Reading the interface of a minibinder against RecO

The residue to know at this site is an isoleucine on one of the target's helices, where a cluster of the starting binder's aromatic side chains meets. It lies in a hydrophobic patch bordered by lysines, arginines and asparagines. The target is a bacterial protein containing the N-terminal domain of the DNA replication/recombination mediator RecO, and the binder is a helical minibinder of 77 residues.

Target sequence: MTYRVYQTEGIILFKKDLGEADRLYYIFTEKFGMIKAMAQGVRYIKSKLRPSLDLFSYDKFSLIYGRENWRIIDTIIIKNNIGLLRNKNGLNSFARFANFLLKMAGGEERNDFIWQEVKNFFLKNNLPTDQNTSYEEMRSYGRILKELGYLSNIPNTKRELLVEINRAIKESML

Starting binder: SIEELKELLIEELGIDEDFIDDEQFRILIYDVEDLDDDDDDDFLLWFALWLFDPRIAADDEKAKKFREIVREFLRSQ

Predicted starting complex, target first:
Amino acid sequence: MTYRVYQTEGIILFKKDLGEADRLYYIFTEKFGMIKAMAQGVRYIKSKLRPSLDLFSYDKFSLIYGRENWRIIDTIIIKNNIGLLRNKNGLNSFARFANFLLKMAGGEERNDFIWQEVKNFFLKNNLPTDQNTSYEEMRSYGRILKELGYLSNIPNTKRELLVEINRAIKESML
Amino acid sequence: SIEELKELLIEELGIDEDFIDDEQFRILIYDVEDLDDDDDDDFLLWFALWLFDPRIAADDEKAKKFREIVREFLRSQ
């Protein structure tokens, strides 16, 4: 049996060890939305995939889909965001955004608007430099919640924006 | 310690430890520690709880208790 090879850009949001040698990667992709894809043997130091599969890395993935599972067979780094992991504020911002996506946009459904928001967020040329980075981060959440149908308008003040984000997330849980 | 805080939150609130690893928990708790704005603190504490366990975050009483426990922990550090 031959498997079809699929290719898509994607950003690694989360990883989970499987057994002794494998990892499951949560990847937000351009073509397939959020997917869970296994990398066999990636935990071995000899793995050729391991150097290309860093958290928050922007890659072009080659995947196979079989027996209801995605598997990573190759990847090419487009941009490695490891440098931002040395900035506590940047790391925390990436972690919050990734967790937001896992909870609110975790479906295996293509959405070009959300993909562009995700790319813009993780590929910023500027590092977070001040305590008010939370406002721009919260506006990103607002745009995604609006695309998902939980907000009608994005307020112009931070206070109103935080109230609307809280309300929209609570509504999504019902 | 941060490990003791996690255990207390699991016992008092029933947060499911399977949804977030220790590294994510540590990052989120210390992000709250760096904030100076009280209004932002309440949202960010709620948002951190939501990231841990959305079902607990939807319960206003438990969300308030979560904020009280975390604030007391941070004051004791």

Every structure and binding effect described here is computed rather than measured. Substitutions are always in the binder, and each mutant is compared with its parent, the best design up to that point.

1. D40P+W50E. The binder's loop residue D40 only grazes target L162, while W50, on helix 3, lies against target F100, K103, M104, I169 and M173. Predicted affinity decreases relative to the parent. The mutant has no reliable pose, so its contacts cannot be read. Putting a carboxylate where a large ring covers hydrophobic surface is the likely cost, though the proline may contribute.

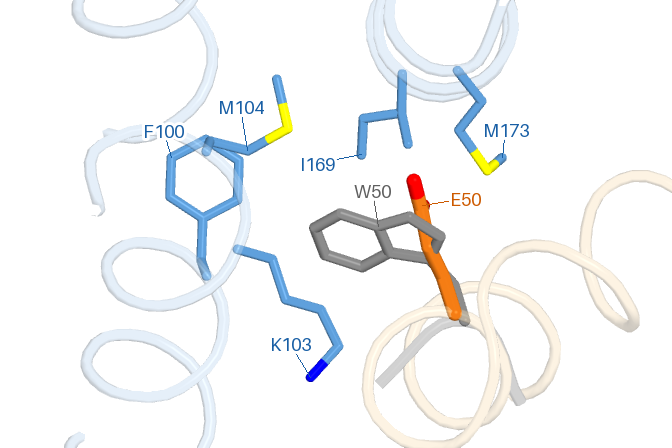
W50E overlaid on the parent's pose, with the old side chain gray, the new one orange, and target F100, K103, M104, I169 and M173 blue. The close-ups each come from a single predicted structure, whose polar contacts are dashed; a bond that most other predictions lack is treated as absent in the text.

2. W50M+L51E. W50 changes along with its neighbour L51, which rests on target R96 and N99 and has a backbone hydrogen bond with K103. Relative to the parent, the prediction is that this mutant probably binds worse. No dependable binding mode emerges. Methionine may be too slender to replace the indole, and glutamate may lose leucine's packing despite the nearby positive charges, but the effects cannot be separated.

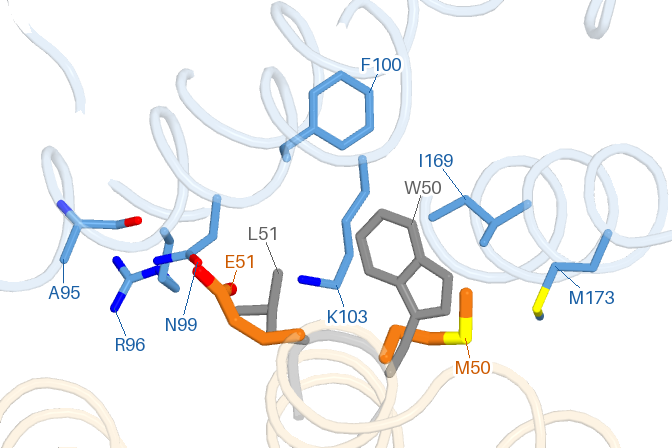
W50M+L51E overlaid on the parent's pose, near target R96, N99, F100, K103 and I169.

3. W46E. This helix 3 tryptophan covers target N166, I169 and K170. With W46E, the modelled binder appears to hold the target less tightly, and its placement is uncertain. As a single substitution, this is easier to interpret: the broad ring is probably worth more than any charge pairing a glutamate could make with K170.

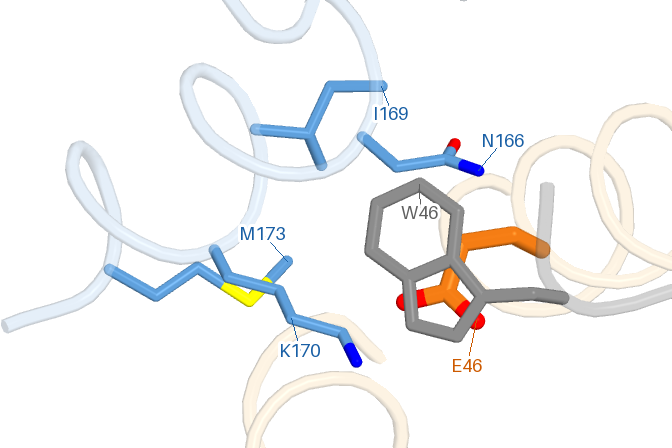
W46E beside target N166, I169, K170 and M173.

4. D60W. D60 sits on the binder's helix 5 and has no lasting contact with the target. With tryptophan in place, the binder plausibly binds worse, going by the prediction. There is no trustworthy pose, and the contacts do not explain the loss.

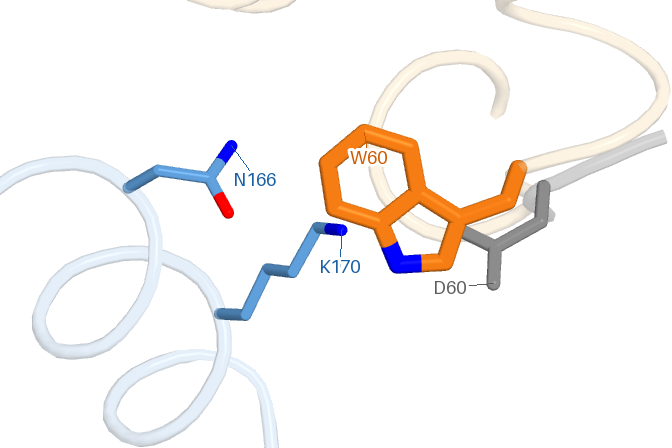
D60W overlaid on the parent's pose, with target N166 and K170.

5. D60Y. The same noncontacting aspartate becomes a smaller, more polar aromatic. Computed binding strength seems lower than for the parent, and the pose is again unresolved. Since both rings lose, the aspartate may help through the binder's own structure or overall charge, but that is a guess.

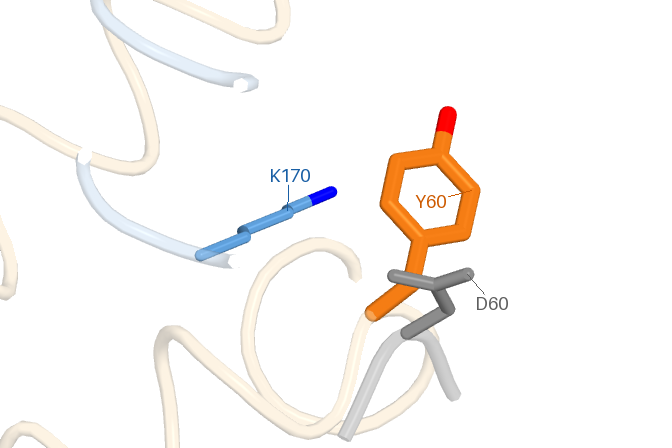
D60Y overlaid on the parent's pose, with target K170.

6. D40T+F43D+F47Y+A58G. On helix 3, F43 touches target L162, I165 and N166, and F47 touches target Y141 and I169. D40 brushes target L162, and A58 on helix 4 meets target M173. Predicted affinity falls relative to the parent, with no clear docking arrangement. A hydroxyl may be unwelcome at position 47, or glycine may loosen helix 4, but no single substitution can be blamed.

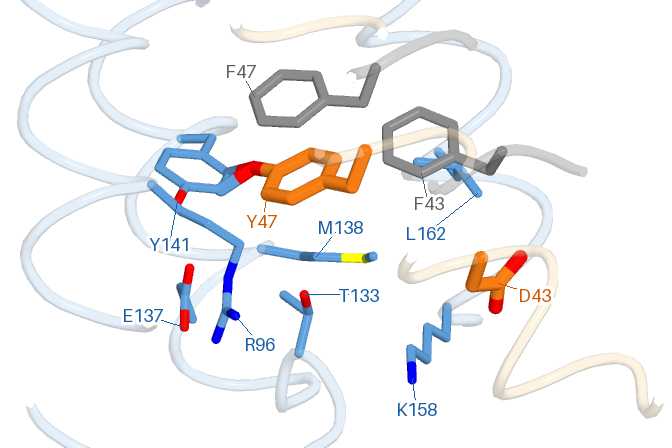
F47Y and F43D, with target residues including R96, M138, Y141 and L162.

7. F47L+P54F. F47 lies against target Y141 and I169, and P54 on helix 4 leans on target K103. Relative to the parent, the pair probably binds worse in the model, and the new contacts are unknown. Leucine keeps the hydrophobicity but may not fill the ring's space, while phenylalanine may fit poorly in place of a compact proline.

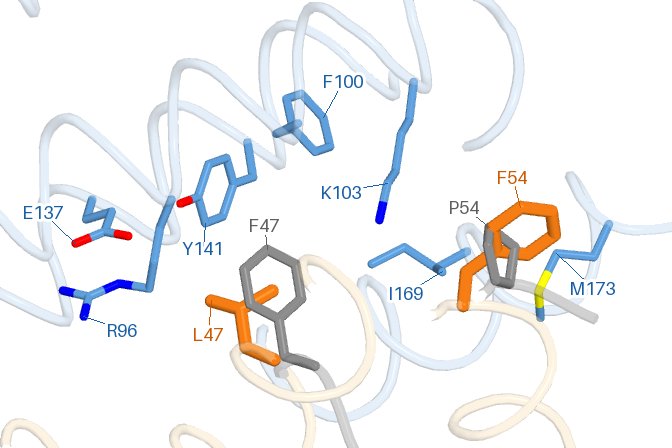
P54F and F47L, with target residues including F100, K103, Y141 and I169.

8. I27A+L51I. I27 on helix 2 contacts target L91 and N92, and L51 sits against target R96 and N99. With these substitutions, the binder appears to bind less tightly in the prediction and finds no settled pose. Alanine offers less packing surface, and isoleucine branches closer to the backbone than leucine, so either could spoil the fit. The starting design remains the parent.

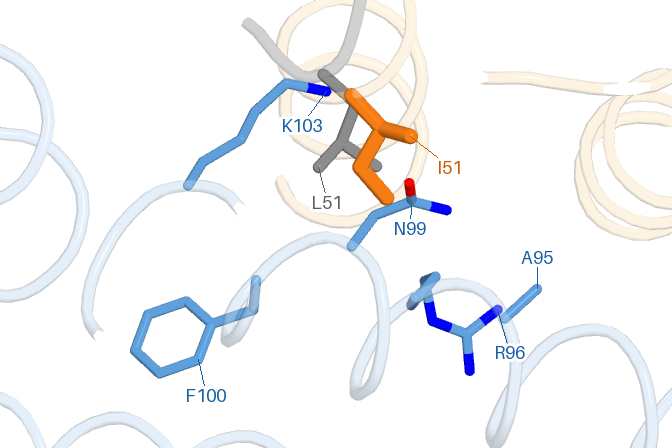
L51I beside target A95, R96, N99, F100 and K103.

9. Q24S+F43D. Q24 on helix 2 hydrogen bonds to target N99, and F43 covers target L162, I165 and N166. With both substitutions in place, the binder is predicted to bind far better, and this mutant becomes the parent. S24 has no steady contact, while D43 touches L162 and makes a backbone hydrogen bond with N166. The pose also shifts: binder I27 leaves target L91 and N92, and binder Y30 now rests on N92, with a hydrogen bond to target N89 and a backbone one with Q131. The gain may come from this reseating, though neither substitution is tested alone. F43D is also in mutant 6, so its company evidently matters.

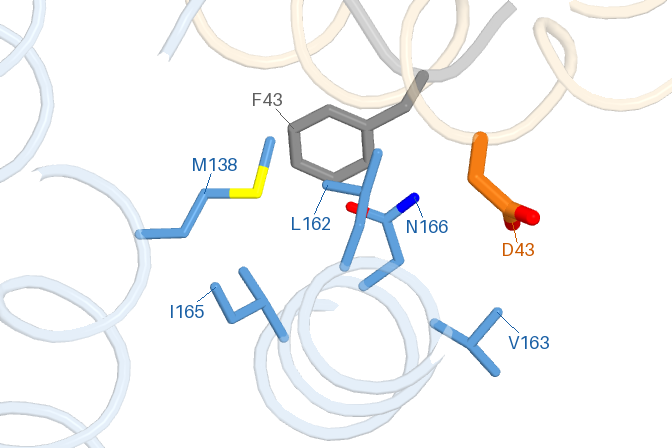
F43D beside target M138, L162, V163, I165 and N166.

10. Y30H+D40W. In the new parent, Y30 lies against target K88, N92 and Q131 and hydrogen bonds with N89 and Q131. D40 forms a salt bridge with target R159. Predicted binding strength seems far lower than for the parent, and no credible pose remains. Tryptophan cannot keep the salt bridge, and histidine may not reproduce tyrosine's contacts, so both are suspects.

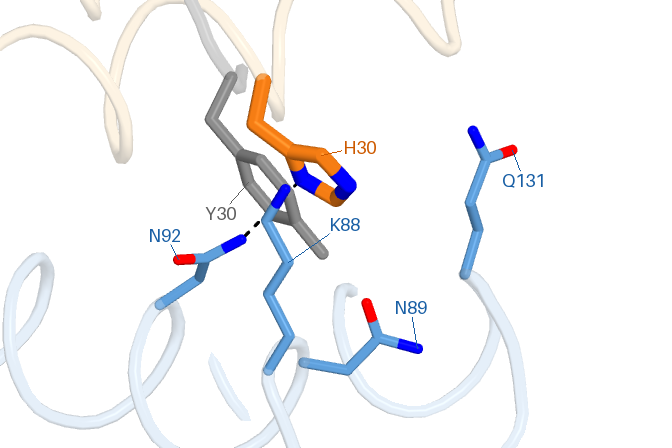
Y30H beside target K88, N89, N92 and Q131.

11. Y30R+E33P+L35Y+F47H. Y30 has the contacts just described, while E33 on helix 2 and L35 in the next loop skim target Q131 and N132, respectively. F47 nestles among target Y141, L162, I165 and I169. Computed affinity drops sharply relative to the parent, and the binder cannot be placed reliably. Possible causes include polar histidine in a hydrophobic pocket, proline in a helix, and arginine near the target's positive K88.

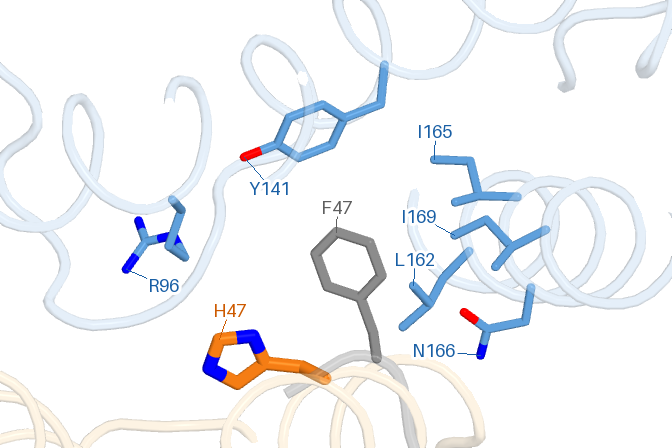
F47H overlaid on the parent's pose, near target Y141, L162, I165 and I169.

12. D34E. D34, at the end of helix 2, touches target Q131. Relative to the parent, D34E probably binds better according to the model, and it is carried forward. E34 still touches Q131, and binder Y30 loses its backbone hydrogen bond with that residue, so the contacts do not explain the gain. Glutamate's longer reach and greater helix preference are possible reasons.

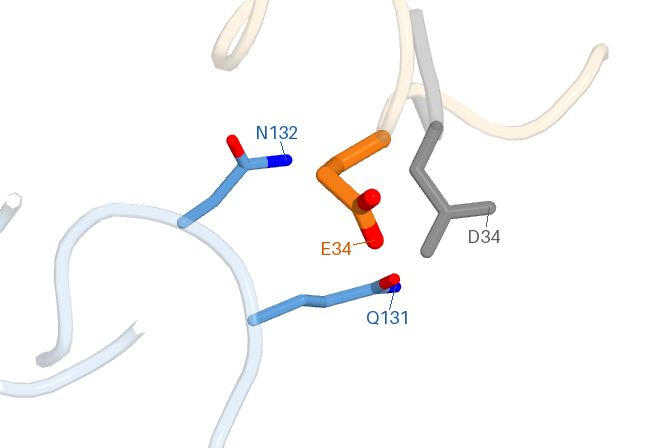
D34E beside target Q131 and N132.

13. L51A. L51 now packs against target R96, N99 and F100, with its backbone hydrogen bond to K103 intact. With L51A, the modelled binder appears to bind much less tightly and has no dependable pose. Alanine can make the same backbone bond, which points to lost side-chain packing. That also fits the losses in the mutants carrying L51E and L51I.

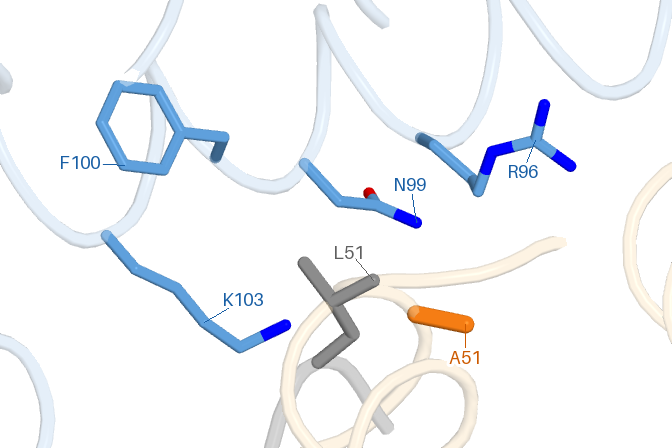
L51A beside target R96, N99, F100 and K103.

14. F19D+L44E. F19 is a loop residue with no persistent target contact, and L44 on helix 3 touches target L162. With the pair in place, the prediction is that the binder plausibly binds better, and it becomes the parent. D19 stays out of contact, while E44 keeps the L162 contact and adds a salt bridge to target K158. Elsewhere, binder Y30 regains its backbone bond with target Q131, E33 hydrogen bonds to Q131 too, and D40 packs against target R159. Glutamate may suit position 44 because its methylenes can pack while its tip reaches a lysine, although F19D could share the credit.

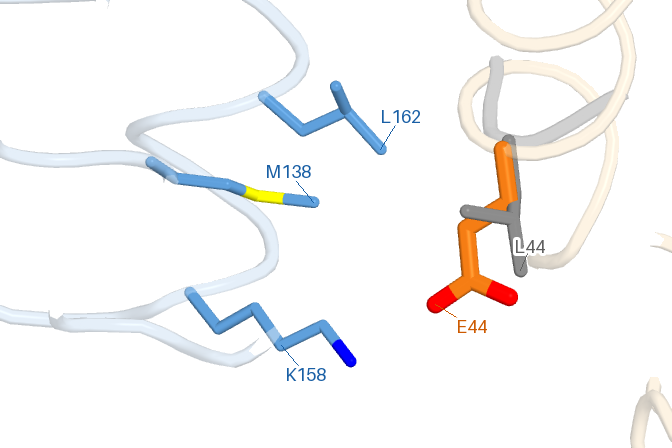
L44E beside target M138, K158 and L162.

15. D22R+Y30E+D39E+D43E. D22 on helix 2 and loop residue D39 have no steady target contacts. Y30 engages target N89, N92 and Q131, and D43 touches target L162 and V163 while hydrogen bonding with N166. Predicted binding strength seems higher than for the parent, and all four substitutions are kept. E30 lies against target K88 and hydrogen bonds to N92, E43 preserves the aspartate's contacts, and R22 and E39 remain uninvolved. Binder E33 loses its bond to Q131, and D40 its packing on R159. An acid near K88 may be favourable, but nothing isolates that effect.

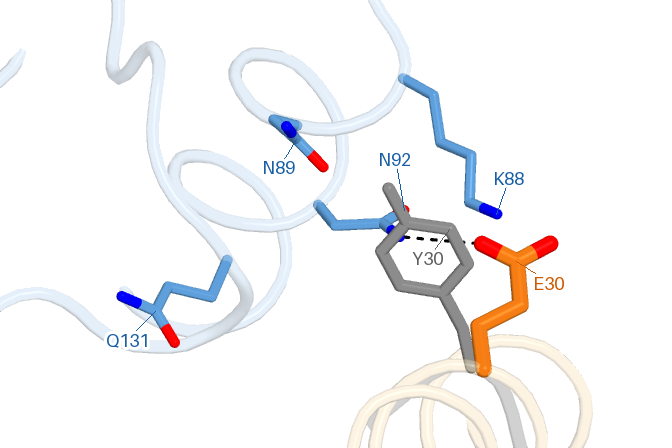
Y30E beside target K88, N89, N92 and Q131.

Mutant 15 is the best design overall, with a confidently modelled interface and far better predicted binding than the start. Relative to the starting binder, it carries F19D+D22R+Q24S+Y30E+D34E+D39E+F43E+L44E.

Final binder: SIEELKELLIEELGIDEDDIDRESFRILIEDVEELDDDEDDDEELWFALWLFDPRIAADDEKAKKFREIVREFLRSQ

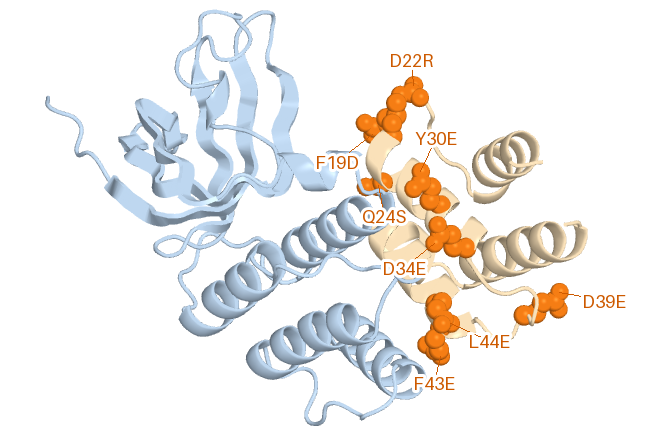
The final complex, with the target pale blue, the binder pale orange, and side chains that differ from the start as orange spheres.

So what does this target want? The predictions favour a hydrophobic face on the binder's helix 3. That means W46 over target N166, I169 and K170; F47 among target M138, Y141, L162, I165 and I169; W50 against target F100, K103, M104 and I169; and L51 against target R96, N99 and F100. The evidence is cleanest for W46 and L51, each of which is changed alone. F47, W50 and the neighbouring P54, which rests on target K103, are changed only in combinations.

Around that core, the predictions favour polar and mostly acidic side chains. On the binder's helix 2, D31 pairs with target R96 and E34 with target K88, while R26 and E30 hydrogen bond to target N92. On helix 3, E43 hydrogen bonds with target N166, and both E43 and E44 touch target L162. The earlier salt bridge to target K158 is not among the final contacts.

On the same predicted evidence, avoid shrinking the core side chains or making them polar, even when a target lysine or arginine is close by. Avoid aromatics at binder position 60 as well. Extra negative charge looks most useful at the rim of the site, with the large hydrophobic residues left in place at its centre.